Q: The target is a DUF4911 domain-containing protein from Microbacteriaceae: MTRVFEVLIRGRMSPELSQALGGFTVQARPGGLTSILGPVDDQPRLLGLLGAFDELHIEVISVNPVPAPDPGSPGQGDAGASAPG

The starting antibody Fv, numbered sequentially along each chain, is: VH: EVQLLESGGGLVQPGGSLRLSCAASGFTLSDINVNWVRQAPGKGLEWVSSIKRIGGITYYADSVKGRFTISRDNSKNTLYLQMNSLRAEDTAVYYCAGRLAEGNREVWGQGTTVTVSS VL: DIQMTQSPSSLSASVGDRVTITCRSSQRSLLNLNWYQQKPGKAPKLLIFVPSILQSGVPSRFRGSGSETDFTLTISGLQPEDSATYYCQQGNGTSYTFGGGTKVEIK

Structure prediction before any mutation:
């Protein structure tokens, strides 16, 4: 299963750079931040993206998996991966 | 004016050592990731080593790992490459290079030549 | 490690021609594939970054395209000053690889 990650950066993403991230959702966030949300199907690809941001002098604030919705209501009240809803 | 200038190249015998310098002017070297890239005579470009601006973390190509050491002296605004156990295959022009924040502009030195020969 | 296959290794073309250089990588690229131009006796020059964005001052006859693992550099309307060797390059933050180069000569 491909995991979805949010990469939060400081500043704004140029239109050219946003277009280069095809398959990712780029959204401005409060506080002058930008959210980059998308599927990352292996760790080397994620690390490559973070390396590219470093080379472009883009400050990465956080990298977090997107919590999965509770797909089957397994009864624990957190984002579960055990049952599709 | 933004410049990188390599020095310290020369002729050395196999098994010998040499230290290259890369002096930065017009910008602060620790603000960028800096790389050594080499080019053997008549051959293509080969990445050798990097030092990262954040944390000063170092990386090396497999061909030089254990023999070369990249370092940075911020007080002198200078990058170094200590090369030990030199081999004929290390014969090349050595460039230092990095990418500035402004305009994603890359700065490259003119290169310094290392010849490893008996 | 990233492995890069660049082709052709050399080509000869006339002024005004359209030339295409290809680069294939063993690792998918998101933003980290670049093209360099190098003239004899000079340091390499960054031509295109983020596979399709021209560096400032680069003529519009140069175009980068491609995605994932397959990338092209196209020169439309080749000029005498474009005689050089061209390299693709990819990094993953910890290691970097150049393609083998393509020497472009003017007939």
């Amino acid at each position: 299963m491909t995991r979805v990650f949010e990469v939060l950066i400081r500043g704004r993403m140029s239109p050219e750079l946003s277009q280069a991230l095809g398959g990712f959702t780029v959204q401005a966030r409060p506080g002058g931040l930008t959210s980059i949300l998308g599927p990352v199907d292996d760790q080397p690809r994620l690390l490559g993206l973070l390396g590219a941001f470093d080379e472009l002098h883009i400050e990465v604030i956080s990298v977090n998996p997107v919590p999965a919705p509770d797909p089957g209501s397994p009864g624990q009240g957190d984002a579960g991966a055990s049952a599709p809803g | 004016e933004v410049q990188l200038l390599e020095s310290g190249g020369g002729l050395v015998q196999p098994g010998g050592s040499l230290r290259l310098s890369c002096a930065a002017s017009g910008f602060t070297l620790s603000d960028i990731n800096v790389n050594w890239v080499r080019q053997a005579p008549g051959k293509g470009l080969e990445w050798v080593s990097s030092i990262k601006r954040i944390g000063g973390i170092t990386y090396y190509a497999d061909s030089v790992k254990g023999r070369f050491t990249i370092s940075r002296d911020n007080s002198k605004n200078t990058l170094y490459l200590q090369m030990n156990s030199l081999r004929a295959e290390d014969t090349a022009v050595y460039y230092c290079a990095g990418r500035l924040a402004e305009g994603n502009r890359e700065v490259w030195g003119q290169g310094t030549t290392v010849t490893v020969s008996s | 490690d990233i492995q890069m296959t660049q082709s052709p290794s050399s080509l000869s073309a006339s002024v005004g021609d359209r030339v295409t250089i290809t680069c294939r990588s063993s690792q998918r690229s998101l933003l980290n594939l670049n093209w360099y131009q190098q003239k004899p006796g000079k340091a390499p020059k960054l031509l295109i970054f983020v596979p399709s964005i021209l560096q400032s001052g680069v003529p519009s006859r140069f175009r980068g395209s491609g995605s994932e693992t397959d990338f092209t550099l196209t020169i439309s309307g080749l000029q005498p000053e474009d005689s050089a060797t061209y390299y693709c390059q990819q990094g993953n933050g910890t290691s970097y690889t150049f393609g083998g180069g393509t020497k472009v000569e003017i007939k």

A: All structures and binding outcomes here are computed predictions, not measurements.

Q: In CDR-L1, VL Leu31 lies against target Leu17, Ala20, Leu21, Leu49 and Phe53. What does Leu31Ser do?

A: The variant ranks lower than the starting design, which remains the template. Serine only grazes the target, and is probably too small and polar to cover this hydrophobic patch.

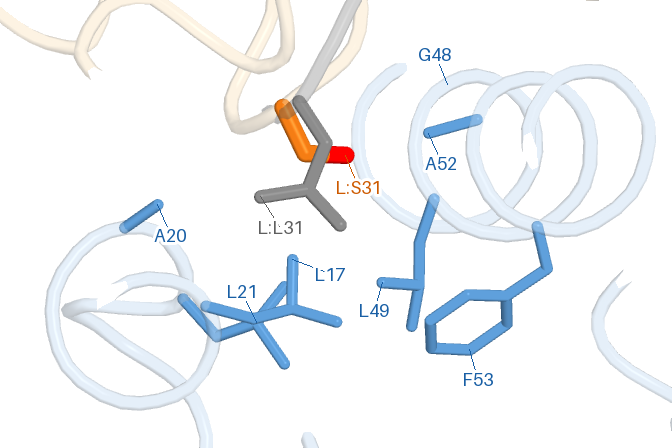
VL Leu31Ser near target Leu21, Leu49 and Phe53, with the old side chain gray, the new one orange and target residues blue. Throughout, dashed lines are the polar contacts of just the one model drawn; the text goes by what most predictions agree on, which may be fewer bonds.

Q: What about VH Asp31Tyr, where the CDR-H1 aspartate just brushes target His57?

A: It ranks level, so the template stays. Tyrosine makes the same faint contact, suggesting a peripheral position.

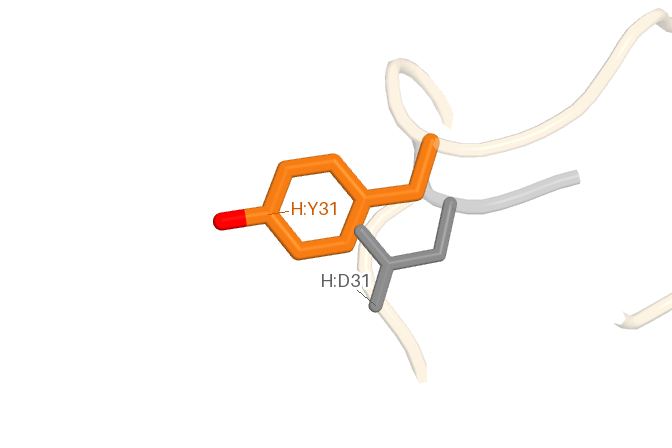
VH Asp31Tyr, with no target residue close enough to draw.

Q: Next come VH Leu100Tyr and VL Phe49Leu, Asn92Leu and Tyr96Gln. Leu100 skims target His57, and Asn92 skims target Leu47, Gly48 and Gly51. Phe49 rests on target Leu56, while Tyr96 hydrogen-bonds to target Glu55.

A: This combination is inferior by the score and is dropped. VL Gln96 loses Glu55, Leu92 settles against Gly48, and the other two keep their contacts. No single change can be blamed.

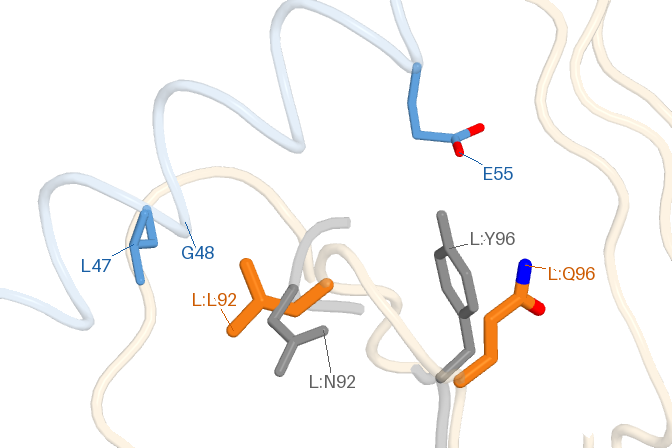
VL Asn92Leu and Tyr96Gln with target Leu47, Gly48 and Glu55.

Q: VH Asn33 hydrogen-bonds to target Asp54. How does Asn33Glu fare?

A: It ranks below the template. Glutamate puts a negative charge beside Asp54, and the salt bridge from VH Lys52 to target Glu55 disappears. Repulsion from this acidic pair is a likely cause.

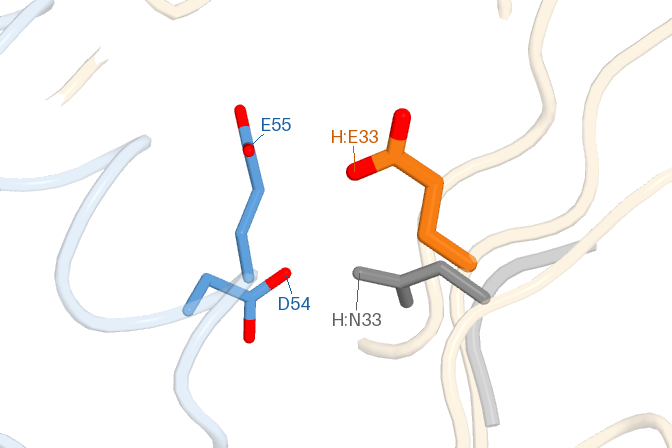
VH Asn33Glu beside target Asp54 and Glu55.

Q: And VL Leu30Tyr? The leucine contacts target Phe24, Arg45 and Leu49.

A: The ranking is essentially unchanged, and leucine stays. Tyrosine keeps those contacts and adds a hydrogen bond to the backbone of target Pro39. The ring fits, but the extra bond brings no evident benefit.

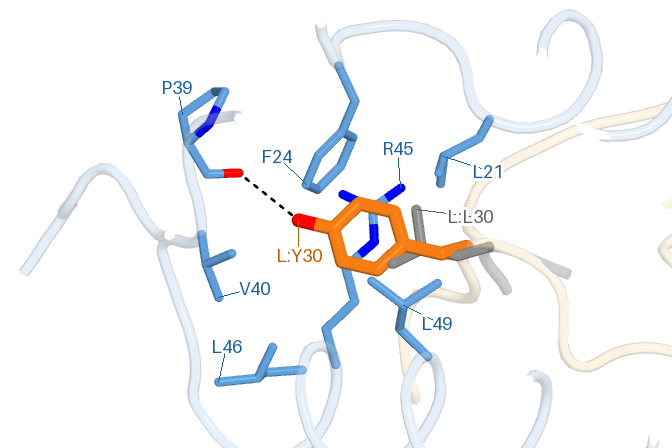
VL Leu30Tyr among target Phe24, Pro39, Arg45 and Leu49.

Q: Suppose VH Asn33Lys and Lys52Met join VL Asn32Tyr. The VH residues engage target Asp54 and Glu55 respectively, while VL Asn32 lightly touches target Gly48 and Ala52.

A: By the score, that is inferior to the template. VH Lys33 takes over the Glu55 salt bridge as Met52 gives it up. VL Tyr32 meets Ala52 and hydrogen-bonds to Glu55, while VL Tyr96 loses that partner. The new bonds may not repay those given up.

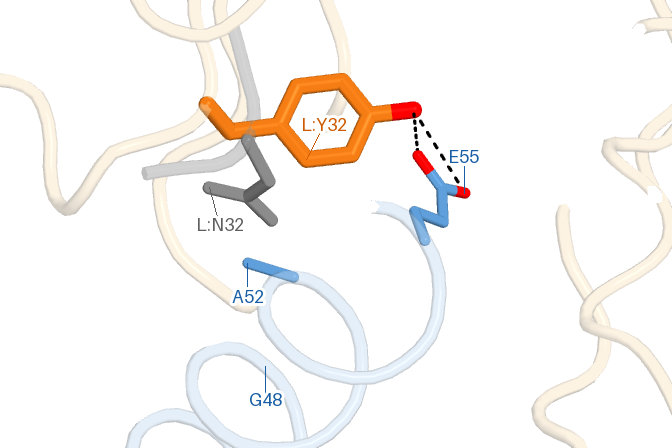
VL Asn32Tyr with target Gly48, Ala52 and Glu55.

Q: What of VH Arg99Pro with VL Arg28Tyr and Leu31Asn? Arg99 makes a backbone hydrogen bond with target His57, Arg28 pairs with target Asp41 and Asp42, and Leu31 covers the hydrophobic patch.

A: The variant ranks far lower and cannot be placed reliably on the target, so its contacts are unknown. Proline's constrained backbone, the lost charge and a polar group at the patch could each contribute.

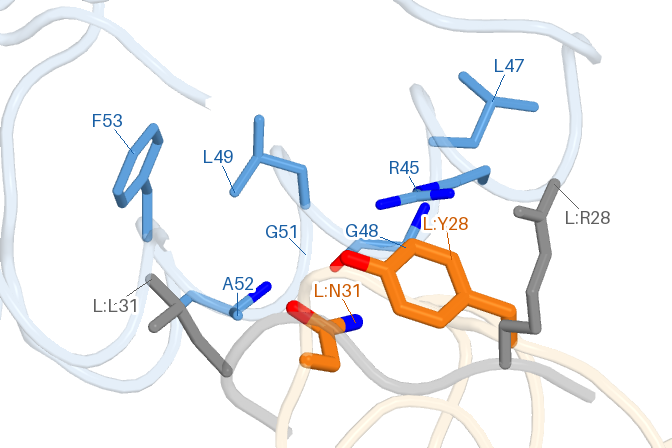
VL Leu31Asn and Arg28Tyr laid onto the template's pose, near target Arg45, Leu49 and Phe53.

Q: Besides its salt bridges, VL Arg28 lies against the similarly charged target Arg45. What happens with Arg28Met alone?

A: It ties by the score and is not kept. Methionine still touches Arg45, but both salt bridges go, as does one from VL Glu68 to Arg45. These links appear dispensable, or relief of repulsion offsets their loss.

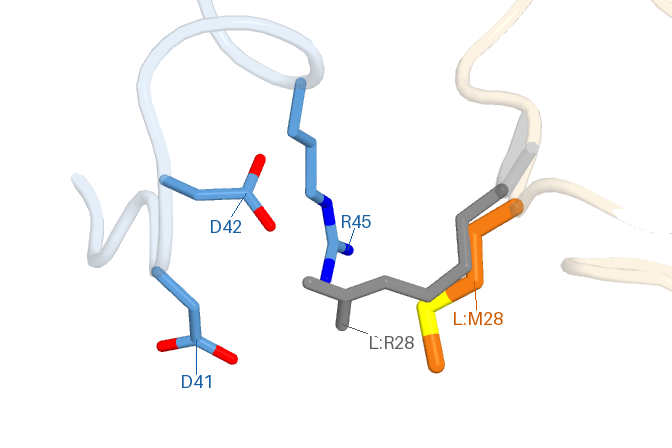
VL Arg28Met near target Asp41, Asp42 and Arg45.

Q: Another variant combines VH Asn33Arg and Arg53Lys with VL Leu31Val and Asn92Arg. Both VH residues bond to target Asp54, Leu31 sits on the patch, and Asn92 has only glancing contacts.

A: The template holds, as this ranks lower. Both bonds to Asp54 vanish, VL Val31 retains only target Leu21 and Leu49, and VL Arg92 scarcely reaches the target. Polar and hydrophobic losses may both matter, and added positive charge evidently does not guarantee salt bridges.

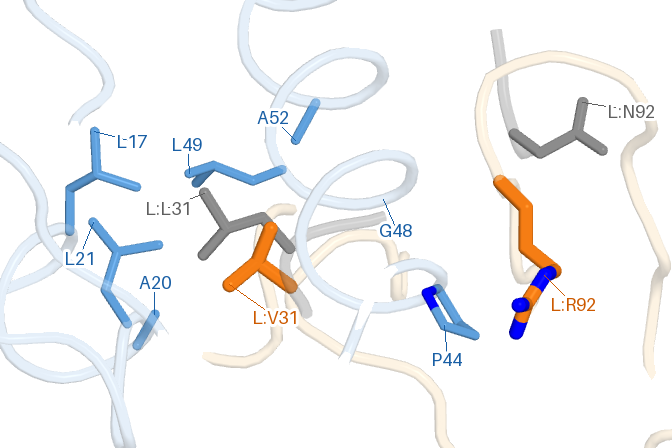
VL Leu31Val and Asn92Arg near target Leu21, Pro44 and Leu49.

Q: In CDR-H3, VH Asn104 hardly reaches target Glu55 and Leu56. How does Asn104Leu compare?

A: It is superior by the score and becomes the template. Leucine nestles against target Leu56 and His57, probably burying nonpolar surface that asparagine left uncovered.

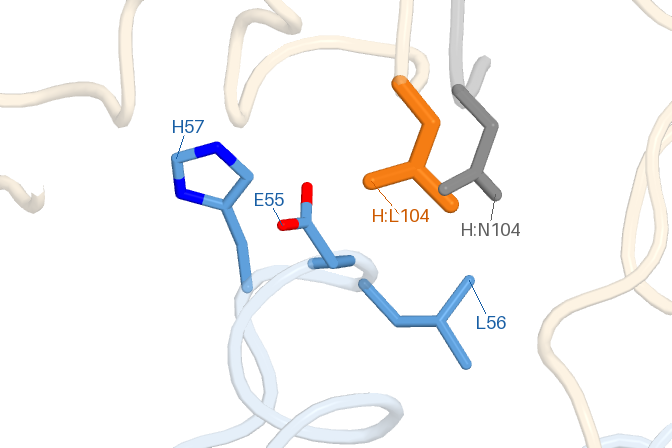
VH Asn104Leu with target Glu55, Leu56 and His57.

Q: Then VH Arg53Asn comes with VL Leu31Pro and Val50Asp. Arg53 pairs with target Asp54, Leu31 now contacts target Ala20, Leu21 and Phe53, and Val50 meets target Leu17 and Leu56.

A: This is far inferior by the score, with no trustworthy binding arrangement, and is discarded. Possible causes include the missing salt bridge, a proline distorting CDR-L1, and a charge facing two leucines.

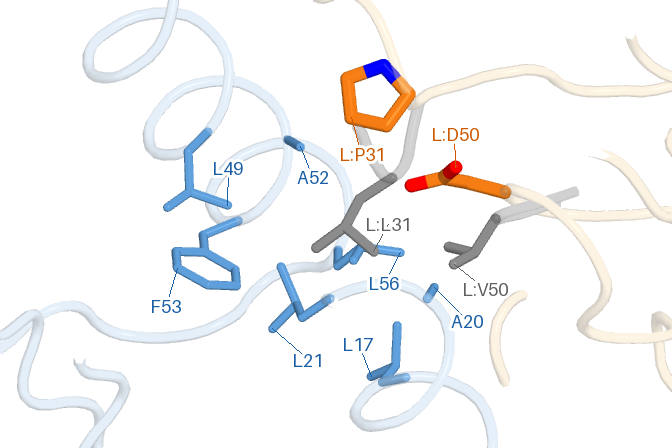
VL Leu31Pro and Val50Asp laid onto the template's pose, near target Leu17, Leu21 and Leu56.

Q: How about VH Glu106Met with VL Leu30Phe, Leu31Phe and Asn32Gln? Glu106 has no lasting contact. The two leucines share target Ala20, Leu21, Phe24, Leu49 and Phe53, and Asn32 grazes target Gly48 and Ala52.

A: Together they rank higher, and all four enter the template. VL Phe31 covers target Leu21, Phe24, Arg45 and Leu49, Phe30 shifts to target Pro44 and Arg45, and Gln32 lies against target Gly51 and Ala52. VH Met106 stays clear of the target. The larger CDR-L1 side chains plausibly fit the helical surface more closely, though no change is isolated.

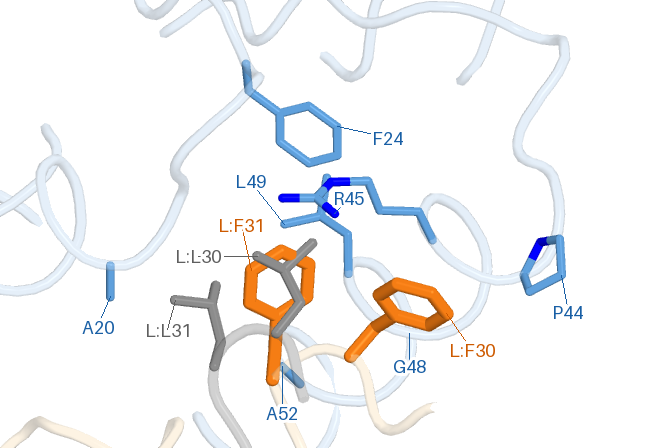
VL Leu31Phe and Leu30Phe with target Phe24, Pro44, Arg45 and Leu49.

Q: VH Thr28 has no stable contact with the target. What comes of Thr28Ala?

A: The two rank about equally, and threonine stays. Alanine makes no contact either, as expected outside the interface.

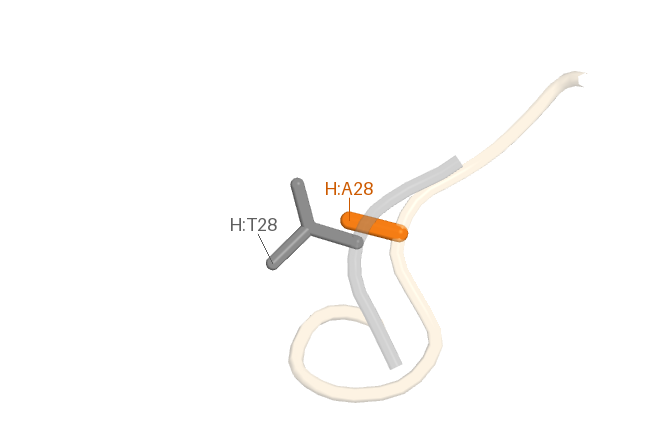
VH Thr28Ala, with no target residue near enough to show.

Q: Consider VH Ile32Val and Lys52Arg with VL Pro51Thr. Ile32 leans on target His57, Lys52 pairs with target Glu55, and Pro51 has no steady partner.

A: The variant is superior by the score, so all three carry forward. VH Arg52 bridges both Asp54 and Glu55, Val32 eases away from His57, and VL Thr51 remains out of contact. VL Gln32 also gains a hydrogen bond to the backbone of target Gly48. Arginine's broad charged group spanning two acids is a plausible explanation, but it is not tested alone.

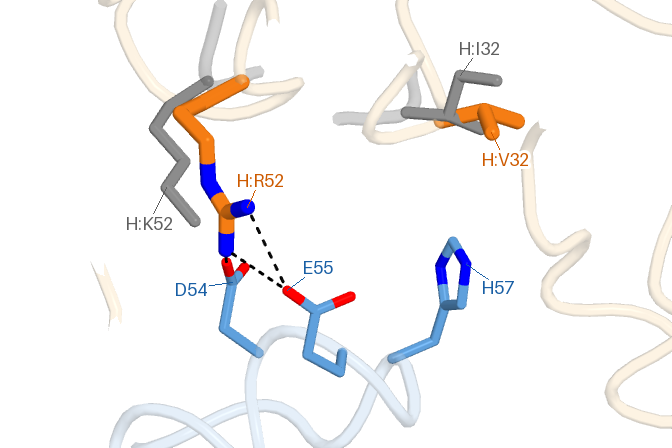
VH Lys52Arg and Ile32Val with target Asp54, Glu55 and His57.

Q: VL Gln32 now has that backbone bond and touches target Gly51 and Ala52. What does Gln32Glu do?

A: It ranks lower, so glutamine stays. Glutamate keeps the Gly51 and Ala52 contacts but loses the hydrogen bond and brings negative charge near target Glu55. Since the shapes are so similar, the missing donor and the repulsion probably explain it.

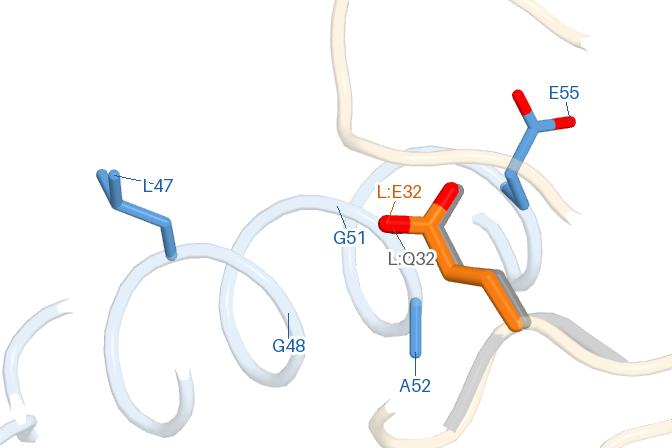
VL Gln32Glu near target Gly48, Gly51, Ala52 and Glu55.

Q: And VL Tyr96Ser, where the CDR-L3 tyrosine lies against target Glu55 and hydrogen-bonds to it?

A: The score puts it on a par with the template, which is retained. Serine loses the contact, while VH Asn33 picks up a hydrogen bond to Glu55, perhaps compensating.

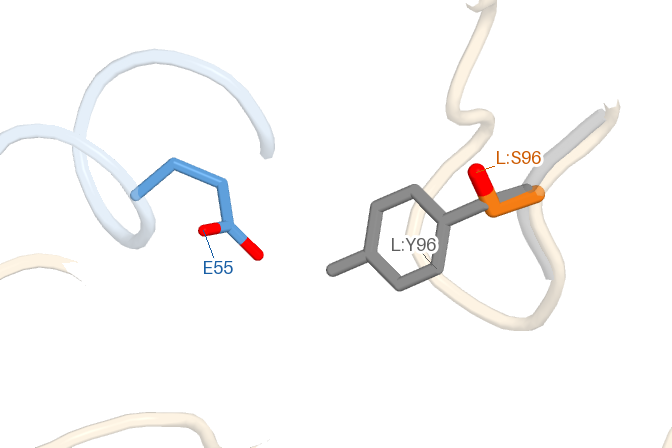
VL Tyr96Ser beside target Glu55.

Q: Which design ranks highest overall?

A: The one carrying VH Ile32Val, Lys52Arg, Asn104Leu and Glu106Met with VL Leu30Phe, Leu31Phe, Asn32Gln and Pro51Thr. It ranks far higher than the start and has a confidently predicted interface: VH: EVQLLESGGGLVQPGGSLRLSCAASGFTLSDVNVNWVRQAPGKGLEWVSSIRRIGGITYYADSVKGRFTISRDNSKNTLYLQMNSLRAEDTAVYYCAGRLAEGLRMVWGQGTTVTVSS VL: DIQMTQSPSSLSASVGDRVTITCRSSQRSFFQLNWYQQKPGKAPKLLIFVTSILQSGVPSRFRGSGSETDFTLTISGLQPEDSATYYCQQGNGTSYTFGGGTKVEIK

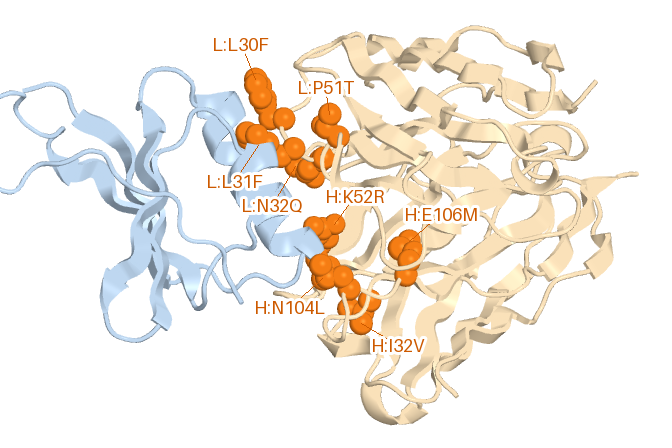
The final complex, with the target pale blue, the binder pale orange and side chains that differ from the start as orange spheres.

Q: What does this target want from a binder?

A: The predictions favor large hydrophobic side chains on its nonpolar surfaces: VL Phe31 over target Leu21, Phe24 and Leu49, VL Phe30 by target Pro44 and Arg45, and VH Leu104 beside VL Phe49 on target Leu56.

At target Asp54 and Glu55, they favor arginines at VH 52 and 53, supported by neutral VH Asn33. VL Gln32 supplies a donor for the backbone of target Gly48, and the CDR-H3 backbone holds target His57. VL Arg28 and Tyr96 make contacts but appear individually replaceable.

The predictions argue against acids at VH 33 or VL 32, and against a small polar residue at VL 31. Valine or proline at VL 31 and basic residues at VH 33 also look unfavorable, though that evidence comes only from combined changes.